# Editing a minibinder against a Vibrio DUF3293 protein

The target is a DUF3293 domain-containing protein from Vibrio.

Target sequence: MNIDSQLWAAYSDPYFRFSDEYSCDSFAIITAWNPSSHLLPKDENKRKNQQLSQEINHNYSVEVLVGDKTFSWVEESFAVEMSESHAIWLARKFGQNAIYFVEGEMLYLISCLEDNTKLALGDWRIRCR

Starting binder sequence: MSAVVRAFKELAANHADQIRRALLGDGDDDEDDVRSFFSVLGGDEDADEGEAVAIVRRNLDKFKARNPLLYLTFRRILEQQ

Folding the sequences together gives this model.
């Protein structure tokens, strides 16, 4: 099973707005919003993110908005210090089809589906607003 | 009210802010797009299925450009007819 091509294209051009300074050599960006790419009301999405927040409360993490270049579309997300494999496992638990992972300066878009696609997107810091 | 119209009206009610944001771009007629969309799909009144389908299709390019998940959601409903 593959991620919808229009969604993958949008995920491939992300922009980030961090709520605070974040300094970490290796981290994931994950959300619990809109599981299985199904649009949910904002209150339900906030409740799902509260559940995710409880799962990562022992990790070094900050809130981050992920969206397009103008933030006309956004998802409330977390940057969290954790291994790539743990982040994929956690994202799957919350029904997510993809995550971002940063290693060094490089940002990756990683499919959580069976295709295991991993796409390099360049320096993550140039996408921060 | 048809199942398609019900689904579109539920989306309009539950996601009005996202729909409004996607329809409001930098264009001169964007307020007209918001007004026409919710004139057809807002409120409690039944809507003509042809008009409901037409208003959604007319705005699909804006949804695709500005909110891909919203676009996919409307497309899924249209494809089930």

All structures and binding outcomes described here are computed predictions, not measurements.

## Variant 1

How does editing binder lysine 64 to tyrosine and leucine 69 to tyrosine affect complex formation?

Prediction: Complex formation is strongly disfavoured relative to the starting design, which remains the baseline, the best design so far. Originally, Leu69 in binder helix 4 rests against target Asn34, Ser37 and Leu39, while Lys64 in helix 3 grazes target Gln6. With two bulky tyrosines the binder cannot be placed reliably, and neither edit can be singled out.

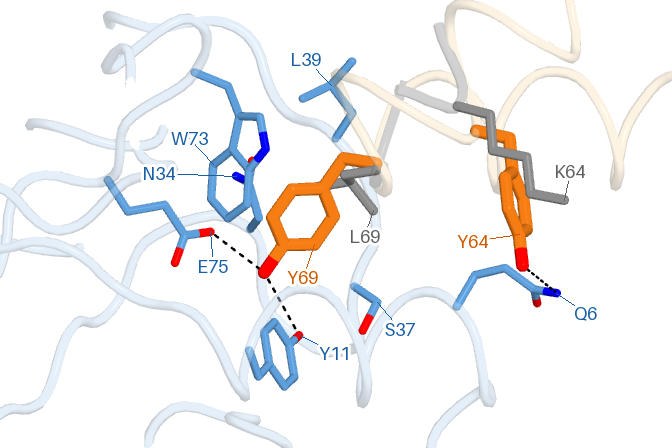
Leucine 69 to tyrosine and lysine 64 to tyrosine, with old side chains in gray, new ones in orange and target residues, including Gln6, Asn34, Ser37 and Leu39, in blue. The close-ups each come from a single predicted structure, whose polar contacts are dashed; the text goes by what most predictions agree on, which may be fewer bonds.

## Variant 2

What is the binding outcome of editing binder threonine 73 to asparagine?

Prediction: Binding improves, and Asn73 joins the baseline. The threonine, in helix 4, only brushes target Leu39. Asparagine hydrogen-bonds to the backbone of target Ser37 and Leu39 and lies against His38 and Leu39. Its amide probably reaches backbone groups in this target loop that the shorter threonine cannot.

Elsewhere, binder Arg21 gains a hydrogen bond to target Ser72 as binder Arg66 loses one, and binder Lys64 and Leu70 settle against target Gln6 and Leu39, respectively.

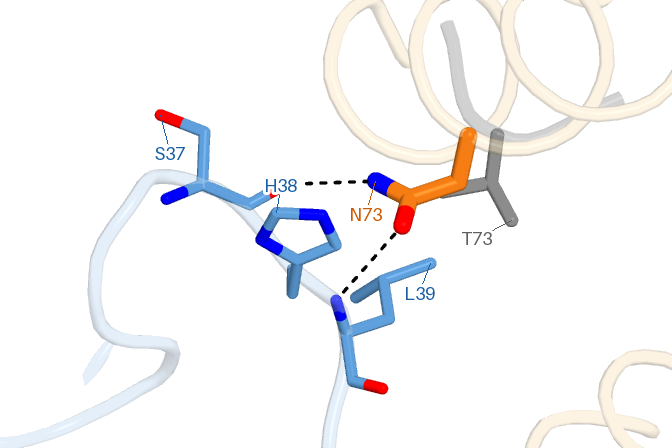
Threonine 73 to asparagine, beside target Ser37, His38 and Leu39.

## Variant 3

Would editing histidine 15 to serine and leucine 69 to serine make the binder better?

Prediction: Probably not; it looks far worse, and the baseline stays. His15 in binder helix 1 lies against target Leu39 and Leu40, and binder Leu69 meets target Leu7, Asn34, Ser37 and Leu39. No dependable bound arrangement emerges with the serines. Small polar side chains plausibly leave too much of this surface uncovered, though each edit's share is unknown.

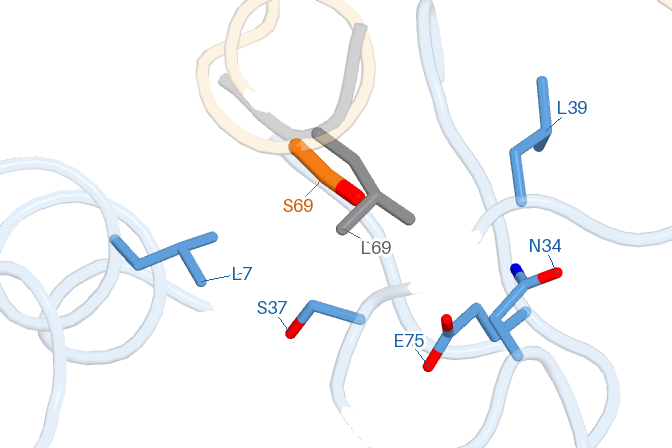
Leucine 69 to serine, near target Leu7, Asn34, Ser37 and Leu39.

## Variant 4

I need a binder at least as good as the baseline. Does editing its asparagine 67 to valine clear that bar?

Prediction: No, it falls short, so Asn67 stays. This residue sits in the loop before helix 4, and both side chains contact target Trp73, so the contacts do not explain the loss. One possibility is that valine, which branches close to the backbone, suits the turn less well.

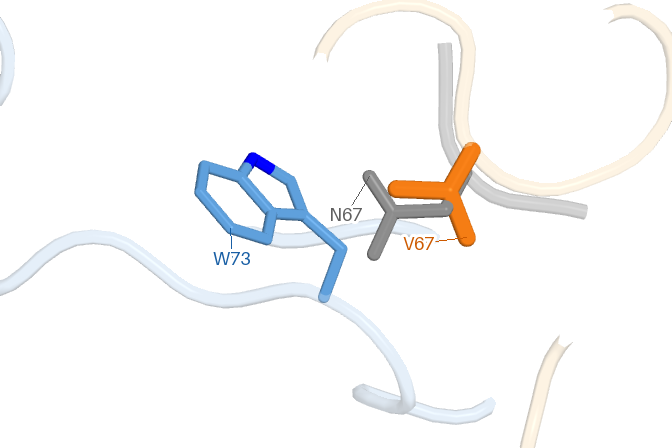
Asparagine 67 to valine, next to target Trp73.

## Variant 5

What happens to complex formation on editing binder histidine 15 to asparagine and arginine 21 to alanine?

Prediction: It is disfavoured, and neither edit is kept. Both lie in helix 1. His15 covers target Leu39 and Leu40, whereas Asn15 just skims Leu39. Binder Arg21 hydrogen-bonds to the backbone of target Ser72, whereas Ala21 makes no lasting contact. Losing the ring, the long hydrogen-bond donor or both could account for the decline.

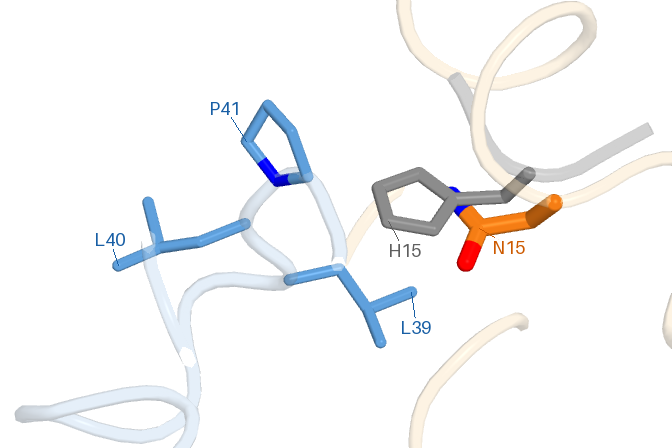
Histidine 15 to asparagine, beside target Leu39, Leu40 and Pro41.

## Variant 6

How would you characterise binding after editing binder asparagine 14 to methionine and tyrosine 71 to leucine?

Prediction: Binding is severely impaired, and the baseline stands. Asn14 in helix 1 ordinarily meets target Pro41, and Tyr71 in helix 4 leans on target Gln6. The edited binder's position is too uncertain to describe new contacts. A flat ring may suit the glutamine better than leucine does, but the methionine could equally be responsible.

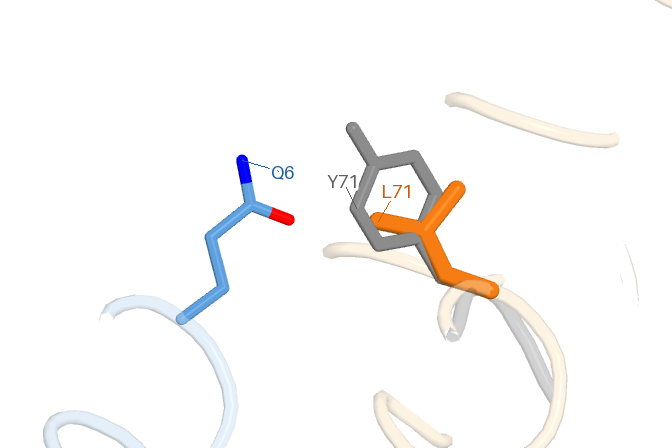
Tyrosine 71 to leucine, next to target Gln6.

## Variant 7

Would editing glutamine 18 to glutamate and leucine 72 to valine give a better binder?

Prediction: Probably, yes, and both edits enter the baseline. In helix 4, Val72 keeps the leucine's contact with target Leu7 and adds target Asp4, while binder Arg76 gains contact with target Ser37. In helix 1, Gln18 grazes target Trp73, but Glu18 has no consistent partner. The smaller valine may let its helix sit closer, although its effect is not isolated.

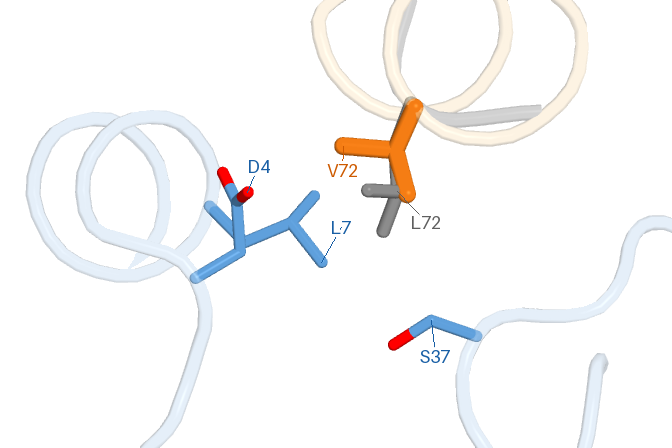
Leucine 72 to valine, with target Asp4, Leu7 and Ser37.

## Variant 8

Does the binder at least match the baseline after editing asparagine 73 to histidine and arginine 75 to histidine?

Prediction: No, it falls far short, and both helix 4 edits are dropped. Binder Asn73 hydrogen-bonds to the backbone of target Ser37 and Leu39, and binder Arg75 forms a salt bridge with target Asp4. The variant yields no trustworthy complex. Histidine is bulkier than asparagine, shorter than arginine and mostly uncharged, so it may fail at either job.

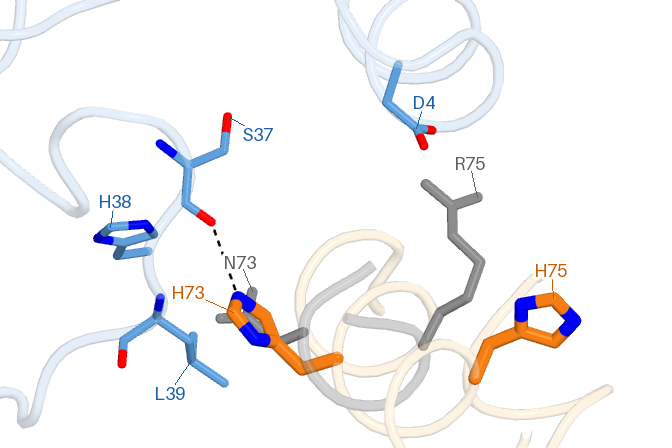
Asparagine 73 to histidine and arginine 75 to histidine, with target Asp4, Ser37, His38 and Leu39.

## Variant 9

How does complex formation respond to editing binder leucine 11 to phenylalanine and arginine 21 to lysine?

Prediction: It is strongly disfavoured, leaving the baseline unchanged. Both helix 1 positions keep their partners: Phe11 still meets target Leu39, and Lys21 retains the hydrogen bond to the backbone of target Ser72 while also resting against that residue. Binder His15 gains a hydrogen bond to the backbone of target Leu39, and binder Asn14 loses target Pro41. These modest shifts do not explain so large a drop.

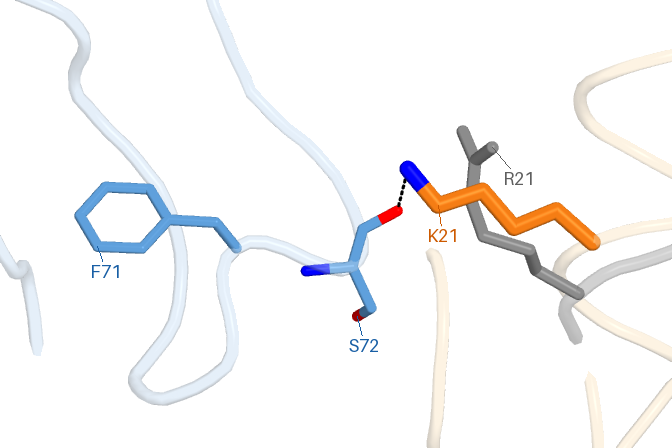
Arginine 21 to lysine, beside target Phe71 and Ser72.

## Variant 10

What is the binding outcome of editing binder histidine 15 to tyrosine, leucine 69 to phenylalanine and arginine 76 to glutamate?

Prediction: Binding improves, and all three edits are carried forward. Binder Tyr15 keeps the contacts with target Leu39 and Leu40, extends to Lys42 and Trp73, and hydrogen-bonds to Asn34 and the Leu40 backbone. Binder Phe69 trades target Asn34, Ser37 and Leu39 for Leu7, Ala10, Tyr11 and Trp73, a more hydrophobic patch that plausibly suits its ring. In helix 4, Glu76 hydrogen-bonds to target His38, replacing the arginine's bonds to the backbone of target Ser36 and Ser37.

Binder Glu18 also gains a salt bridge with target Lys42 and contact with Trp73, while binder Pro68 and Leu70 lose some packing. No single edit can take the credit from this comparison.

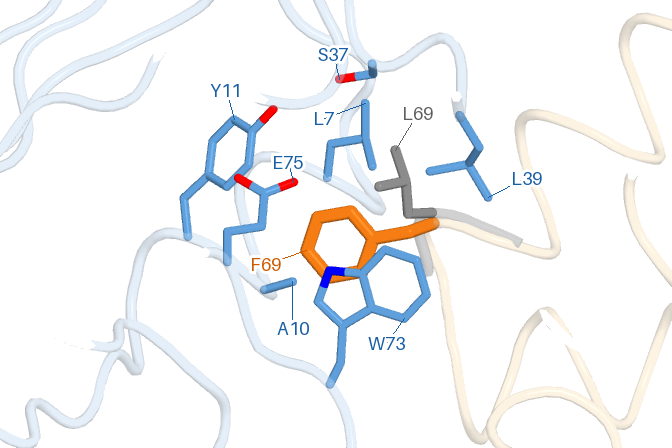
Leucine 69 to phenylalanine, among target Leu7, Ala10, Tyr11, Ser37, Leu39 and Trp73.

## Variant 11

Would editing leucine 70 to glutamine improve the binder?

Prediction: Probably not; it looks much worse, so Leu70 stays. This helix 4 leucine only brushes target Leu39 and Trp73, and glutamine actually makes fuller contact with Leu39. Meanwhile, target Ala10 loses binder Phe69 and gains binder Pro68. Leucine may support the binder's own hydrophobic packing in a way a polar amide cannot, but the contacts alone do not establish this.

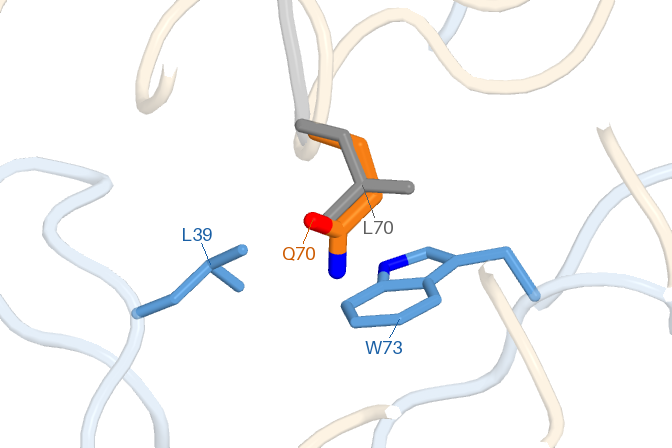
Leucine 70 to glutamine, near target Leu39 and Trp73.

## Variant 12

If the baseline is the bar, does editing binder glutamate 45 to aspartate, lysine 64 to arginine and phenylalanine 69 to leucine clear it?

Prediction: No, it falls short, and none of the edits is kept. Binder loop position 45 has no stable target contact in either form, and Arg64 meets target Gln6 as lysine does. Leu69 keeps target Leu7 but exchanges Ala10, Tyr11 and Trp73 for Ser37 and Leu39. Binder Tyr15 and Glu18 also lose target Trp73, though binder Pro68, Leu70 and Asn73 gain contacts. Reduced aromatic packing is a plausible cause, but it is not isolated.

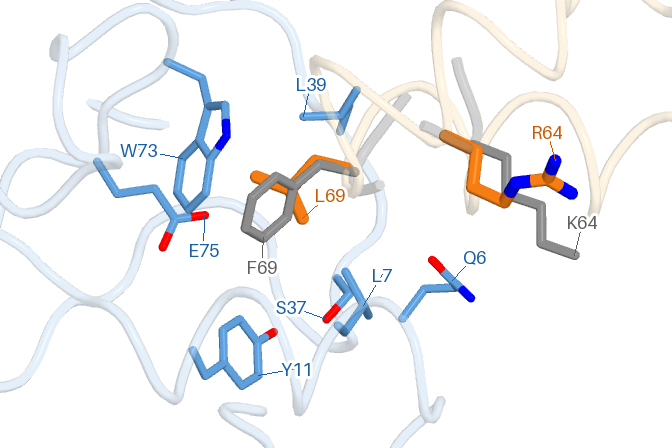
Phenylalanine 69 to leucine and lysine 64 to arginine, with target Gln6, Leu7, Tyr11, Ser37, Leu39 and Trp73.

## Variant 13

What does editing binder asparagine 73 to tryptophan do to complex formation?

Prediction: Complex formation is heavily disfavoured, and the baseline keeps Asn73. Asparagine bonds to the backbone of target Ser37 and Leu39, while with tryptophan the binder finds no convincing placement. The large ring probably crowds this loop and cannot reproduce the amide's hydrogen bonds. A need for a compact amide also fits the poorer results with threonine and histidine.

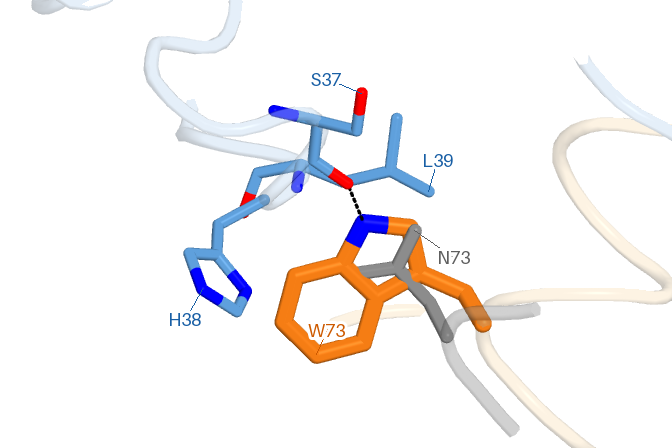
Asparagine 73 to tryptophan, beside target Ser37, His38 and Leu39.

## Variant 14

How does binding fare on editing binder glutamate 18 to tryptophan and leucine 70 to tryptophan?

Prediction: Binding is greatly impaired, and both edits are discarded. Binder Glu18 pairs with target Lys42 and rests on Trp73, while binder Leu70 lightly touches target Leu39 and Trp73. How the variant would sit is unresolved. One edit removes the charge needed for the salt bridge and both add bulk, so either could be at fault.

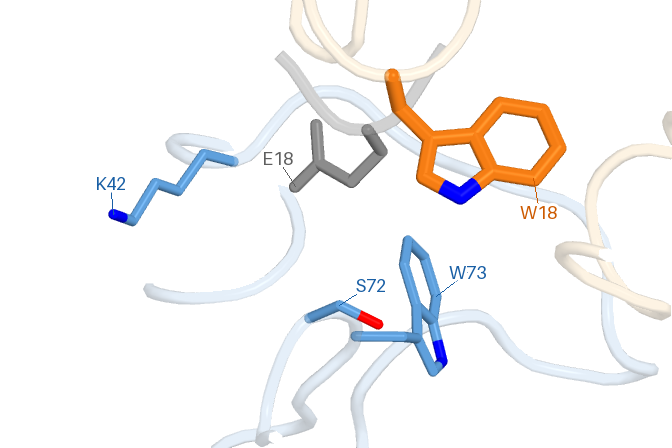
Glutamate 18 to tryptophan, near target Lys42, Ser72 and Trp73.

## Variant 15

Is the binder better after editing tyrosine 15 to glutamine and phenylalanine 69 to tryptophan?

Prediction: Probably not; it looks far worse, and the baseline holds. Gln15 retains only target Leu39, giving up the tyrosine's hydrogen bonds and wider packing. Trp69 keeps the phenylalanine's partners and adds target Leu39. Binder Glu18 loses target Lys42 and Trp73, and binder Arg21 loses its hydrogen bond to target Ser72. This suggests that helix 1 loosens, whether through the missing tyrosine or the larger ring at position 69.

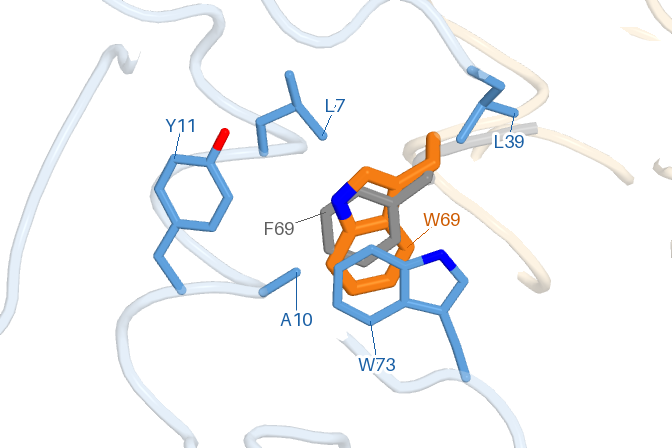
Phenylalanine 69 to tryptophan, among target Leu7, Ala10, Tyr11, Leu39 and Trp73.

## Variant 16

I need to match or beat the baseline. Does editing binder lysine 64 to aspartate manage that?

Prediction: No, it misses by a wide margin, so Lys64 stays. The lysine lies against target Gln6, which the short aspartate scarcely reaches. New contacts from binder Pro68 to target Ala10 and from binder Val72 to target Asp4 do not compensate. Lost reach may matter, as may the reversal of charge.

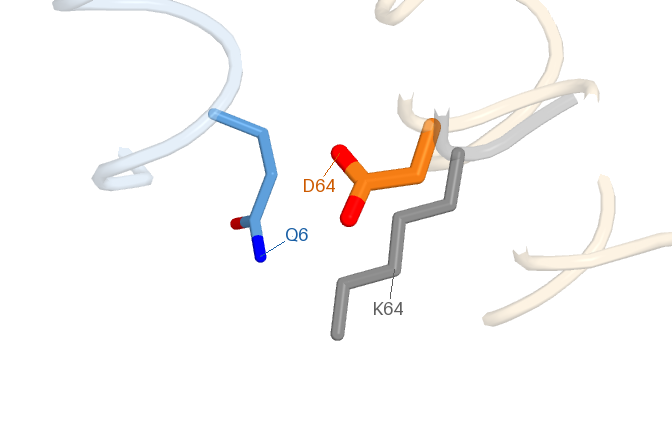
Lysine 64 to aspartate, next to target Gln6.

## Which design comes out best?

Variant 10 does, with a confidently modelled interface and a predicted outcome far better than the start. It carries Tyr15, Glu18, Phe69, Val72, Asn73 and Glu76.

Final binder sequence: MSAVVRAFKELAANYADEIRRALLGDGDDDEDDVRSFFSVLGGDEDADEGEAVAIVRRNLDKFKARNPFLYVNFREILEQQ

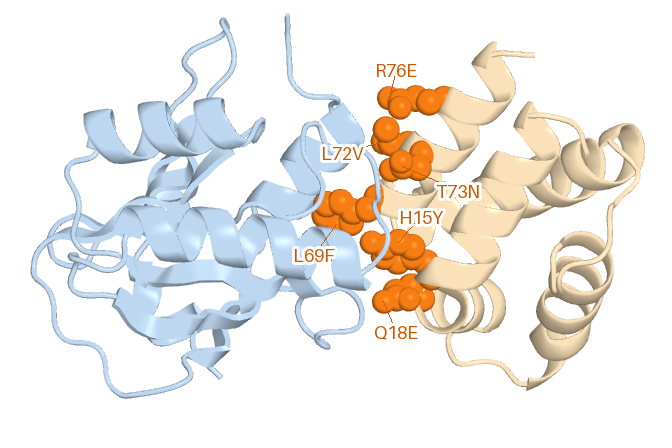
The whole final complex, with the target in pale blue, the binder in pale orange and side chains that differ from the start as orange spheres.

## What does this target want from a binder?

On binder helix 4, the predictions favour a compact amide at position 73 to bond with the backbone of target Ser37 and Leu39, the only gain traced to a single edit. As parts of combined edits, they favour Phe69 against the hydrophobic patch around target Tyr11 and Trp73, Val72 against target Leu7, and Glu76 beside target His38. Binder Tyr71 and Arg75 supply a ring for target Gln6 and a positive charge for target Asp4.

On helix 1, the favoured combination has Tyr15 providing both aromatic packing and hydrogen bonds, acidic Glu18 facing target Lys42, and Arg21 reaching the backbone of target Ser72.

The predictions also favour keeping binder Lys64, Asn67 and Leu70, where lone edits to aspartate, valine and glutamine, respectively, do harm. They argue against rings at binder position 73 and, less certainly, against smaller polar residues at 15 or departures from phenylalanine at 69.